A nanobody on the rim of a WbuC cupin domain

The surface covered here is a patchwork on one side of a small, barrel-like protein: the end of a helix, the loop and strand that follow it, and several neighboring loops. Greasy side chains and exposed backbone lie beside two arginines, with an acidic residue close to the end of the chain. The target is the cupin domain of a WbuC metalloprotein from Bacteroidales, and the binder is a nanobody, a single antibody domain that makes contact through three variable loops (CDR1 to CDR3) and some framework. The structures are computed models, and whether a swap strengthens, weakens or preserves binding is likewise a computed judgment, not a measurement.

Target sequence: MKLDKQLFDLVAKLAAESPRLRMNYDLRDSEEEDGQRMLNVLLPGTKSAIHRHTDTSEVVVCIYGSAIERFYDDEGKETEMVVMTAGSKCPGVVVEQGRYHSLEATNETGVIFEAKAHKYHPIKTEDVLDK
Starting nanobody sequence: QVQLQESGGGLVQAGGSLRLSCAVSGSTVSKYNVGWYRQAPGKQREFVASIAYFGSTYYRDSVKGRFTISRDNAKNTVYLQMNSLKPEDTAVYYCNAHDPALDVPPGAGEYWGQGTQVTVSS

The two are predicted to dock like this:
Amino acid sequence: MKLDKQLFDLVAKLAAESPRLRMNYDLRDSEEEDGQRMLNVLLPGTKSAIHRHTDTSEVVVCIYGSAIERFYDDEGKETEMVVMTAGSKCPGVVVEQGRYHSLEATNETGVIFEAKAHKYHPIKTEDVLDK
Amino acid sequence: QVQLQESGGGLVQAGGSLRLSCAVSGSTVSKYNVGWYRQAPGKQREFVASIAYFGSTYYRDSVKGRFTISRDNAKNTVYLQMNSLKPEDTAVYYCNAHDPALDVPPGAGEYWGQGTQVTVSS
């Protein structure tokens, strides 16, 4: 299966129909696979809550368009902002274990590849910063 | 608490127009991505149109050119102008507001109205 514009457009159509304006596409061989690997297609209007993953780090690479990762301290103050752009000098980031961050779209559709050593679990309330 | 109240539904002849309203209380409408979804009897709920918090709009292909979503921040309300209505547009129309800052886990920060009936007769 190719990770190409045809796939990105299919997933973007699903994203437009979601209140979240984004859509994951699972790249694992089964949901029983303990690692996480997926695409995340972000339409303009996408912004995540400020959250952390306490189990493992996460690799995030923009493969089409652009997206923004923001990082925060424990009080919710922004400490870093990275614009990840496909084909640029900075296409991605590593989100360190336990680091608060948020993901958001730019003014164009972005496609990111996400990988973690352990699969995604529902984020606990204690791991989301209340704004 | 955030509450959404839909209004503007009713019975209309094919080719007619209706304007749906989604009034937001308990918060500021511009904080949310706001969308319209519809459900006909015996069918799954389907997306109709949405407006992102910064103003980008998205439409289901079958309504493009006939429906227009808009937002009035002073009235704290989102509108769906529905023109050239067809019998297949008959459904209960639901307003959804999603706070993108609370988008973890899926479904967090999401609010639904109770719906308003739209019936398009031949």

Residues are numbered sequentially along each chain, not by an antibody scheme. Each variant below is made from the incumbent, meaning the best design so far, and replaces it only if it is predicted to be superior.

Q: In the starting design, binder Y58 in CDR2 lies against the target's A16, L21 and L43, and its side chain hydrogen-bonds to the backbone of P44. What happens with Y58E?

A: The swap is predicted to impair binding, and the starting design remains the incumbent. The model places E58 too uncertainly for its contacts to be read. A likely reason is that a charged side chain without an aromatic ring suits this greasy patch poorly.

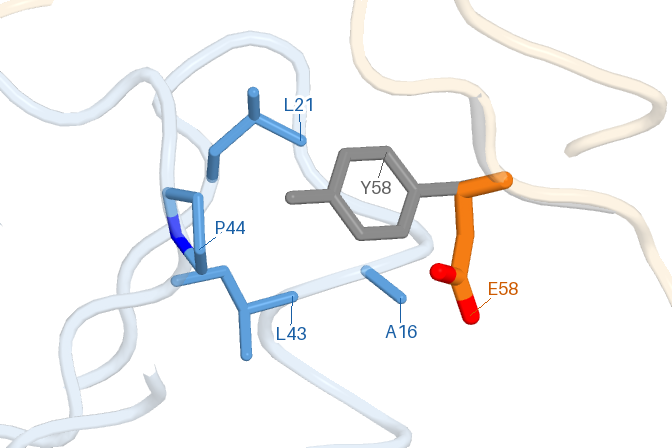
Close-up of Y58E laid onto the earlier design's pose, with the old side chain gray, the new one orange, and target residues A16, L21, L43 and P44 blue. Here and below, any dashes link polar atoms that lie close in one sampled model; the discussion ignores those that don't recur across predictions.

Q: Binder N33 in CDR1 touches the target's L21 and hydrogen-bonds through its side chain to the backbone of G45. Binder N96 in CDR3 rests on the target's P19. How does the pair N33F and N96D fare?

A: This variant is inferior by the score, so the incumbent stays. Neither new residue has a reliable modelled position. Phenylalanine's side chain cannot make the hydrogen bond that N33 made, which may contribute, but the two swaps came together and their effects cannot be separated.

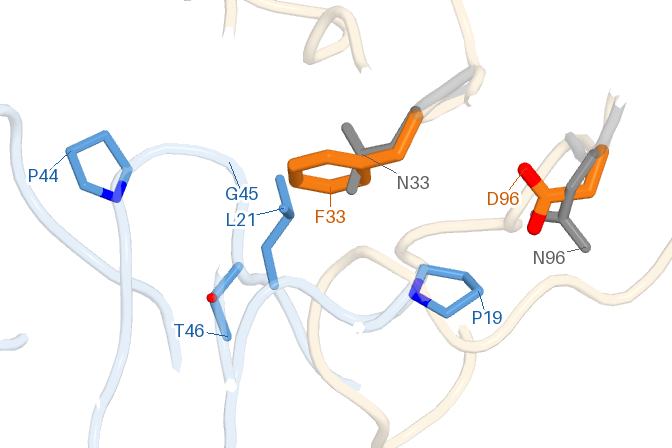
Close-up of N33F and N96D laid onto the earlier design's pose, with target residues P19, L21, P44, G45 and T46.

Q: Binder S50 in CDR2 only grazes the target's A16 and L21, and A108 in CDR3 has no steady contact. What do S50R and A108R do together?

A: A predicted gain, and this variant becomes the incumbent. R50 now hydrogen-bonds to the backbone of the target's S18 and lies against P19 and L21, while R108 forms a salt bridge with the target's D130. The opposite charges of R108 and D130 offer a plausible reason, though the pair does not show how much each swap contributes.

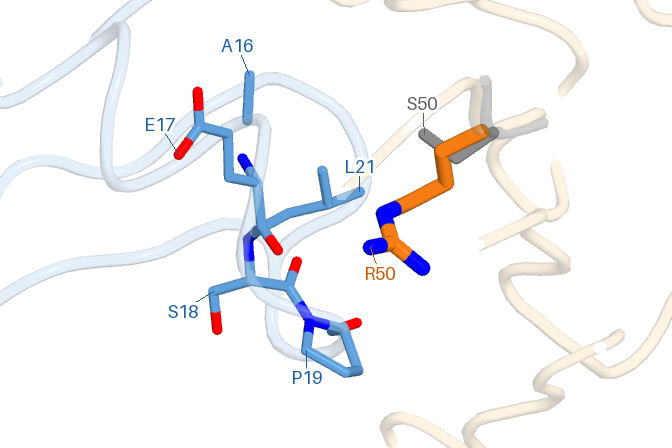
Close-up of S50R, with target residues A16, E17, S18, P19 and L21.

Q: Y58 still sits on the target's A16, L21 and L43 and bonds to the backbone of P44, and R108 holds its salt bridge with D130. What follows from Y58N with R108S?

A: The pair is predicted to be strongly harmful, and the incumbent is unchanged. Neither replacement is placed with confidence. The variant gives up both an aromatic ring and a positive charge, either of which could matter; the result does not say which costs more.

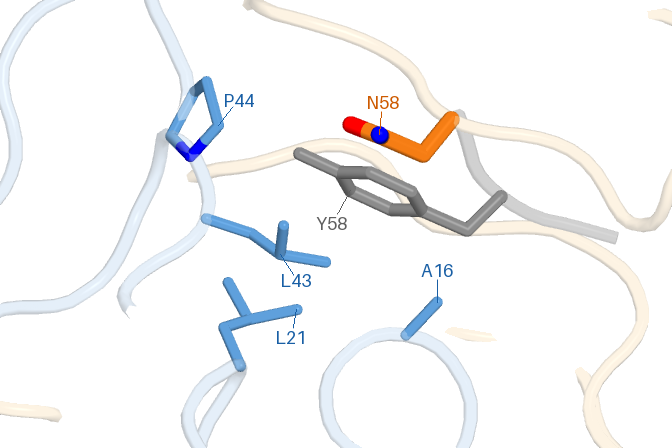
Close-up of Y58N, with target residues A16, L21, L43 and P44.

Q: Next come R50T, which removes the arginine that reached the target's S18, P19 and L21, and P105E, at a CDR3 position with no steady contact. Is the variant better or worse?

A: It is superior by the score and becomes the incumbent, carrying T50 and E105. T50 makes only slight contact with the target's A16 and L21, and E105 only slight contact with R20, P122 and I123. Nearby, binder D103 now lies against the target's R20 and pairs backbone to backbone with A49, while V104 reaches V128. These shifts may explain the gain, but they cannot be assigned to one swap. R50's extra contacts, at least, were not indispensable.

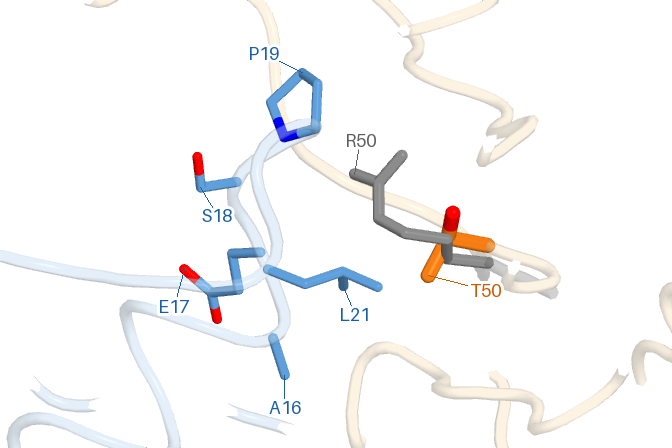
Close-up of R50T, with target residues A16, E17, S18, P19 and L21.

Q: Y58Q returns to the tyrosine set against the target's A16, L21 and L43, and E105R reverses the charge of a residue lightly touching R20, P122 and I123. What is the effect?

A: The pair is predicted to diminish binding greatly, so the incumbent holds. Neither new side chain has a dependable position. Glutamine lacks tyrosine's ring, and R105 would bring positive charge near the target's R20; both are possible causes, not separable here.

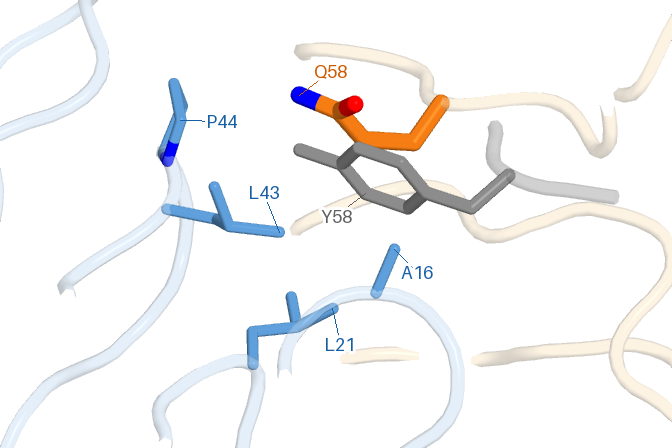
Close-up of Y58Q, with target residues A16, L21, L43 and P44.

Q: Binder S56 in CDR2 has no steady contact, while N96 in CDR3 rests on the target's P19. What happens with S56K and N96T?

A: The variant is predicted to improve binding and becomes the incumbent. K56 lies against the target's P44, while T96 has no steady contact. The longer lysine may help by reaching a surface serine did not, and the contact lost at 96 is evidently affordable in this combination.

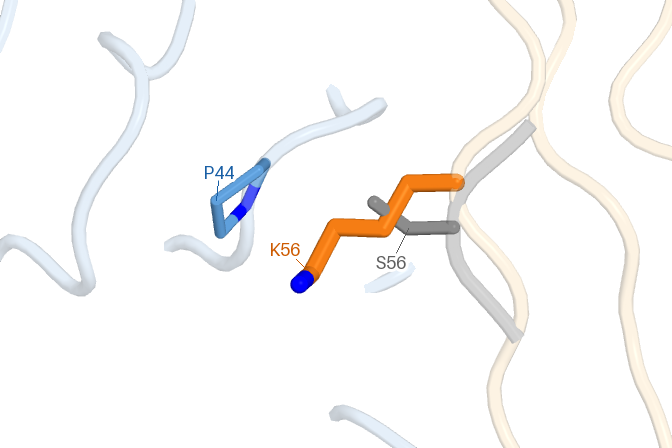
Close-up of S56K, with target residue P44.

Q: Binder Y53 in CDR2 touches the target's G45 and K47. Binder D103 in CDR3 forms a salt bridge with the target's R20 and R22, and also has backbone hydrogen bonds to R22 and A49. What do Y53Q and D103A do?

A: A large predicted loss; the incumbent stays. The model settles on no firm position for either residue. Alanine has no charge with which to answer the target's two arginines, a probable part of the loss, although Y53Q may add to it.

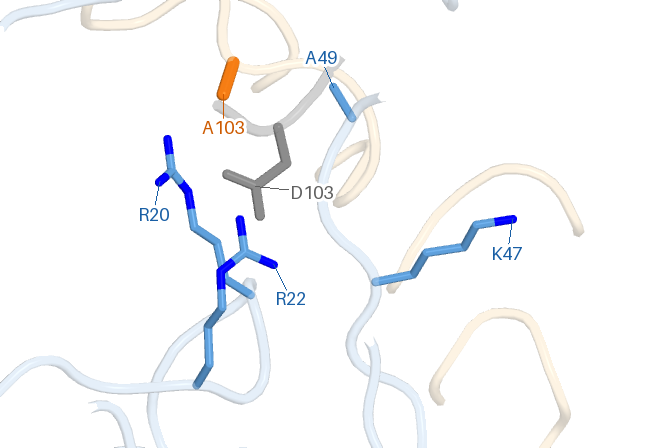
Close-up of D103A, with target residues R20, R22, K47 and A49.

Q: D103 is swapped again, now as D103L, together with L102A. Binder L102 makes only light contact with the target's A49 and D130. Does a greasy residue serve at 103?

A: Not in this pairing, which is far inferior by the score, and the incumbent is kept. Both new residues are modelled without confidence. Leucine is larger than alanine but equally uncharged, so losing the salt bridge again offers a reasonable explanation, with L102A as a possible contributor.

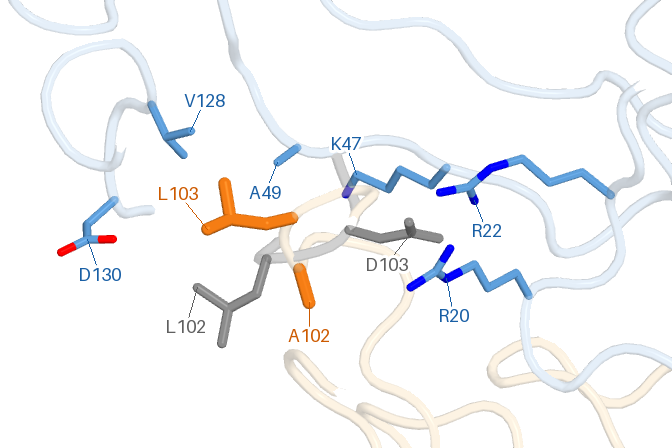
Close-up of D103L and L102A, with target residues R20, R22, K47, A49, V128 and D130.

Q: Y53F removes only the hydroxyl from the tyrosine on the target's G45 and K47. R108K keeps a positive charge on a residue that, in the current model, lightly touches I123 and V128. Are such conservative swaps harmless?

A: Together they are predicted to be harmful, and the incumbent remains. F53 keeps G45 but loses K47, and K108 has no steady contact. Binder N33 gains the target's L21, while V104 loses H51. The lost contacts fit the result, without showing which swap is responsible.

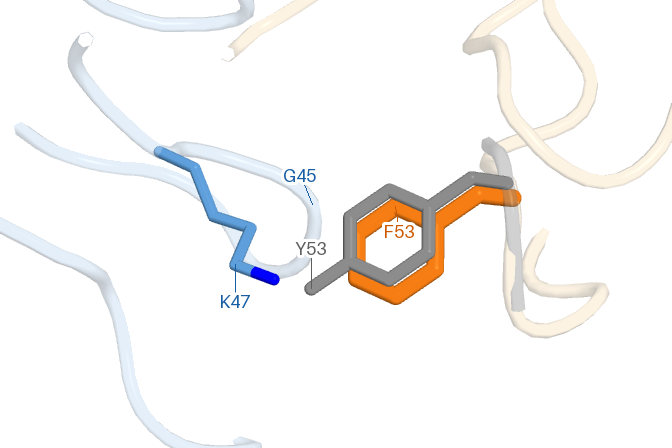
Close-up of Y53F, with target residues G45 and K47.

Q: Binder V104 in CDR3 sits against the target's H51, I123 and V128, and E110 lies on P19. What do V104E and E110L bring?

A: The pair is predicted to impair binding severely, leaving the incumbent in place. E104 still meets I123 and V128 but not H51, and L110 still meets P19. Contacts mostly survive, so their number does not explain the loss; a charged side chain against greasy residues is one likely cause.

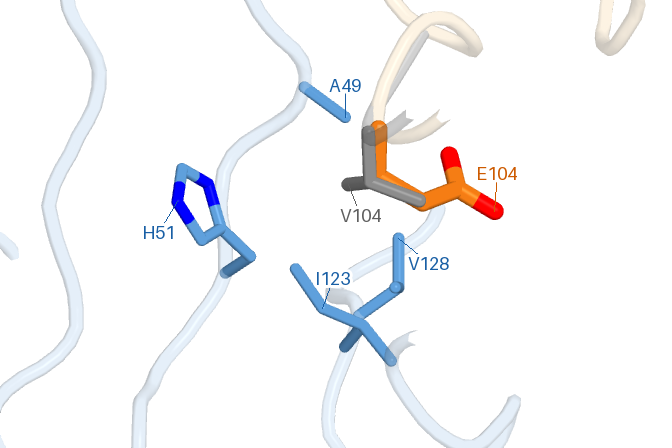
Close-up of V104E, with target residues A49, H51, I123 and V128.

Q: E105M is tried alone, replacing the glutamate that lightly touches the target's R20, P122 and I123. Does a flexible, greasy side chain do better here?

A: No; the swap is predicted to be very harmful, and the incumbent stands. M105 reaches the target's V128, but V104 no longer does, and D103 loses its contact with R20 and its backbone pairing with A49, gaining only S48. The new contact seems to come at its neighbors' expense.

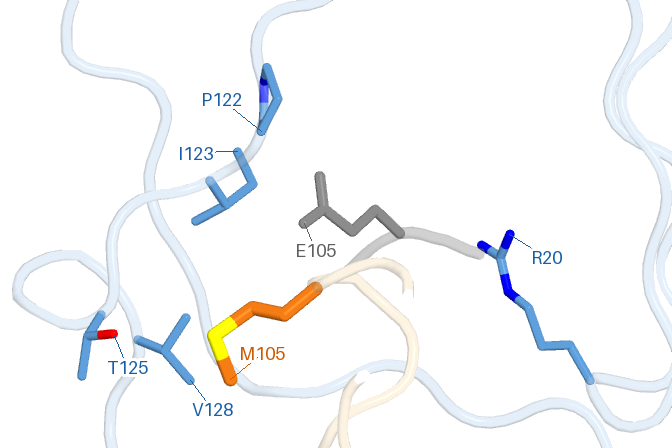
Close-up of E105M, with target residues R20, P122, I123, T125 and V128.

Q: Binder A52 in CDR2 grazes the target's L21 and G45, while V104 sits on H51, I123 and V128. What do A52D and V104L do?

A: Predicted binding falls far below the incumbent's, which is retained. The whole pose shifts: D52 meets the target's K47, L104 meets Y120 and I123, and binder Y37 loses P19 and exchanges its hydrogen bond at E17 for others at A16 and S18. Leucine's extra bulk may be hard to fit, but A52D could equally have moved the pose.

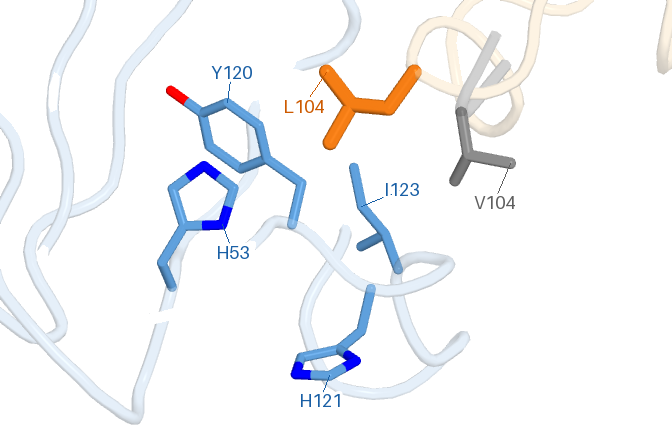
Close-up of V104L, with the old binder laid onto the new pose and target residues H53, Y120, H121 and I123.

Q: Binder F54 in CDR2 covers the target's P44 and G45, and D103 retains its salt bridge with R20 and R22. What follows from F54L and D103N?

A: A heavy predicted loss, with no change of incumbent. Neither residue is confidently placed. Asparagine is close to aspartate in size but has no charge, so the missing salt bridge is again a likely factor; F54L also removes an aromatic ring, and its share is unknown.

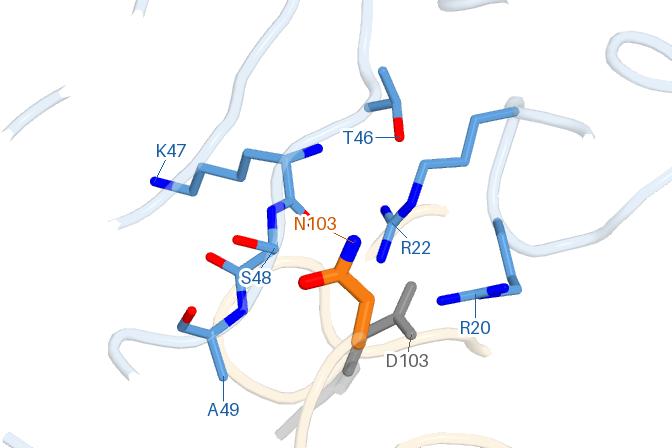
Close-up of D103N laid onto the earlier design's pose, with target residues R20, R22, T46, K47, S48 and A49.

Q: Y53F appears again, this time with Y58R. Y53 touches the target's G45 and K47; Y58 lies on L21 and L43 and bonds to the backbone of P44. Can arginine stand in at 58?

A: This variant is far inferior by the score, and the incumbent continues. The positions of both new residues are unreliable. Arginine is long but charged and not aromatic, which probably suits the leucines badly, though Y53F may share the blame.

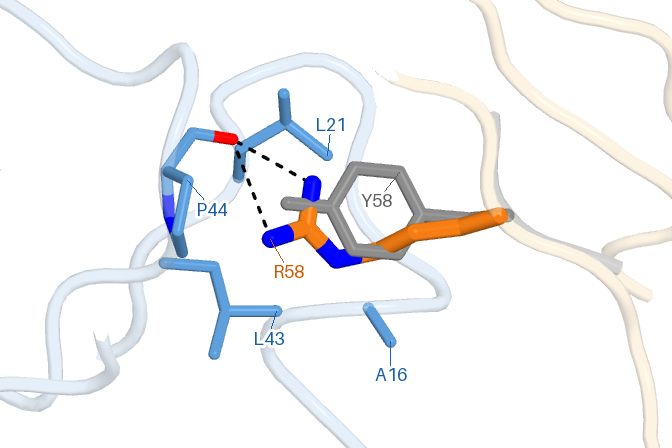
Close-up of Y58R, with target residues A16, L21, L43 and P44.

Q: Binder T50 only brushes the target's L21, and R108 lightly touches I123 and V128. Would T50L, combined with R108N, make more of the spot?

A: It makes more contact, yet the pair is predicted to diminish binding greatly, and the incumbent stays. L50 covers the target's P19 and L21, but N108 has no steady contact and E110 lets go of P19. Losing the positive charge at 108 may matter; the gains at 50 do not make up the difference.

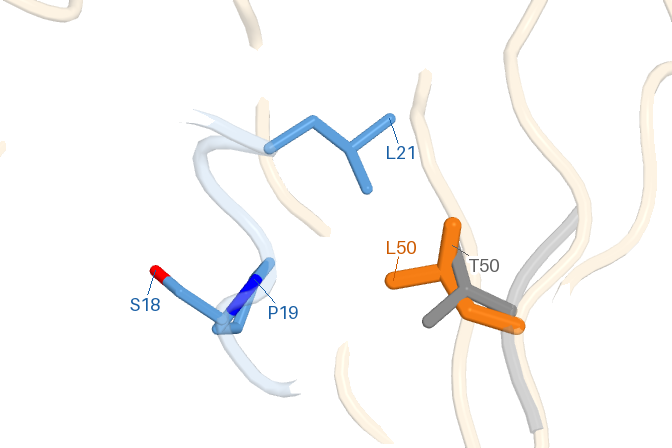
Close-up of T50L, with target residues S18, P19 and L21.

Q: Binder H98 in CDR3 lies on the target's P19 and R20, and its side chain hydrogen-bonds to the backbone of P19. With H98F as the only swap, is the ring enough?

A: Apparently not: the swap is predicted to be harmful, and the incumbent is kept. F98 still covers P19 and R20 but cannot make the hydrogen bond, the likeliest reason for the loss. Binder N33 also moves its own bond from the backbone of G45 to that of P19.

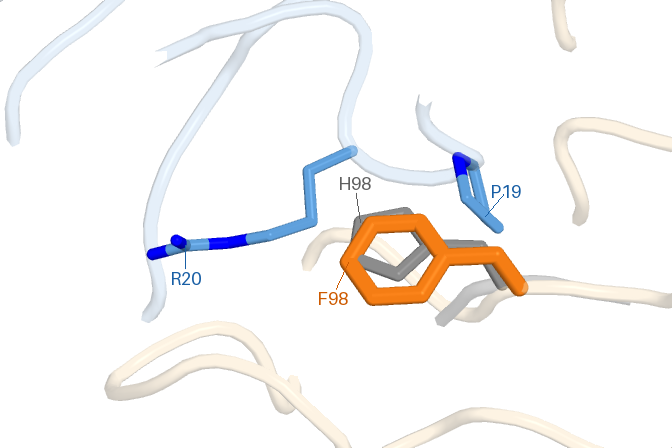
Close-up of H98F, with target residues P19 and R20.

Q: E105W is another single swap, at the glutamate lightly touching the target's R20, P122 and I123. What does a large aromatic side chain do?

A: It is predicted to boost binding, and the variant becomes the incumbent. W105 settles against the target's I123, N33 gains L21, and R108 regains its salt bridge with D130, while binder P100 loses a backbone pairing with A49. Tryptophan's broad greasy surface probably suits I123, although M105 shows that greasiness alone is not sufficient.

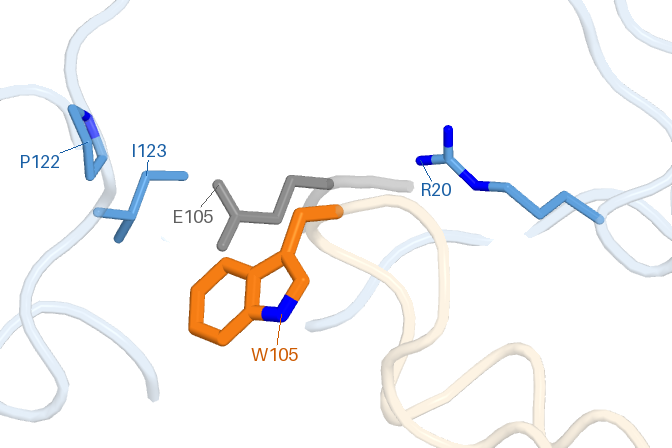
Close-up of E105W, with target residues R20, P122 and I123.

This incumbent is the best design overall, predicted to be far superior to the start. It carries S50T, S56K, N96T, P105W and A108R.

Best design sequence: QVQLQESGGGLVQAGGSLRLSCAVSGSTVSKYNVGWYRQAPGKQREFVATIAYFGKTYYRDSVKGRFTISRDNAKNTVYLQMNSLKPEDTAVYYCTAHDPALDVWPGRGEYWGQGTQVTVSS

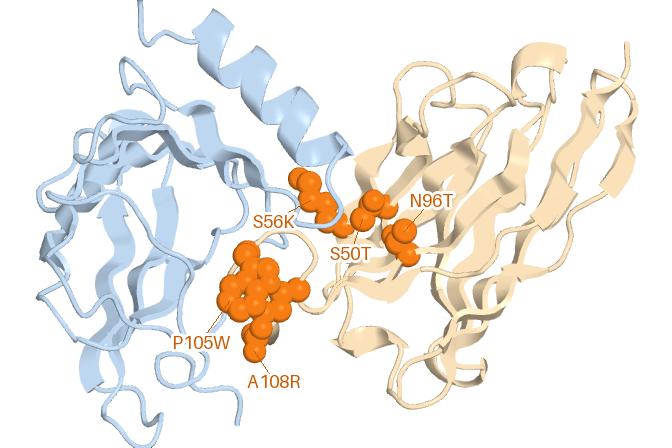
The whole final complex, with the target pale blue, the binder pale orange, and the side chains that differ from the start shown as orange spheres.

What does this target want from a binder? The predictions favor a tyrosine at 58, against the target's L21 and L43 and the backbone of P44. Glutamate alone was worse there, and asparagine, glutamine and arginine all failed in pairs. They also favor a negative charge at 103, facing R20 and R22: alanine, leucine and asparagine all came with large losses, though always beside another swap. At 98, histidine's combination of ring and hydrogen bond is preferred to phenylalanine's ring alone.

At 105, single swaps favor tryptophan over glutamate, and glutamate over methionine. At 108, arginine is the best supported choice, opposite D130; serine, lysine and asparagine appeared only in losing pairs. Valine at 104 and the aromatics at 53 and 54 look worth keeping, but every test of them was paired. Lysine at 56 arrived in a winning pair, so its own value is likely rather than shown. Position 50 seems content with a small threonine.

The predictions advise against putting charge on the greasy patch under Y58, removing the charge at 103, or judging a swap by its new contacts alone: L50 and M105 both gained some in variants that lost heavily.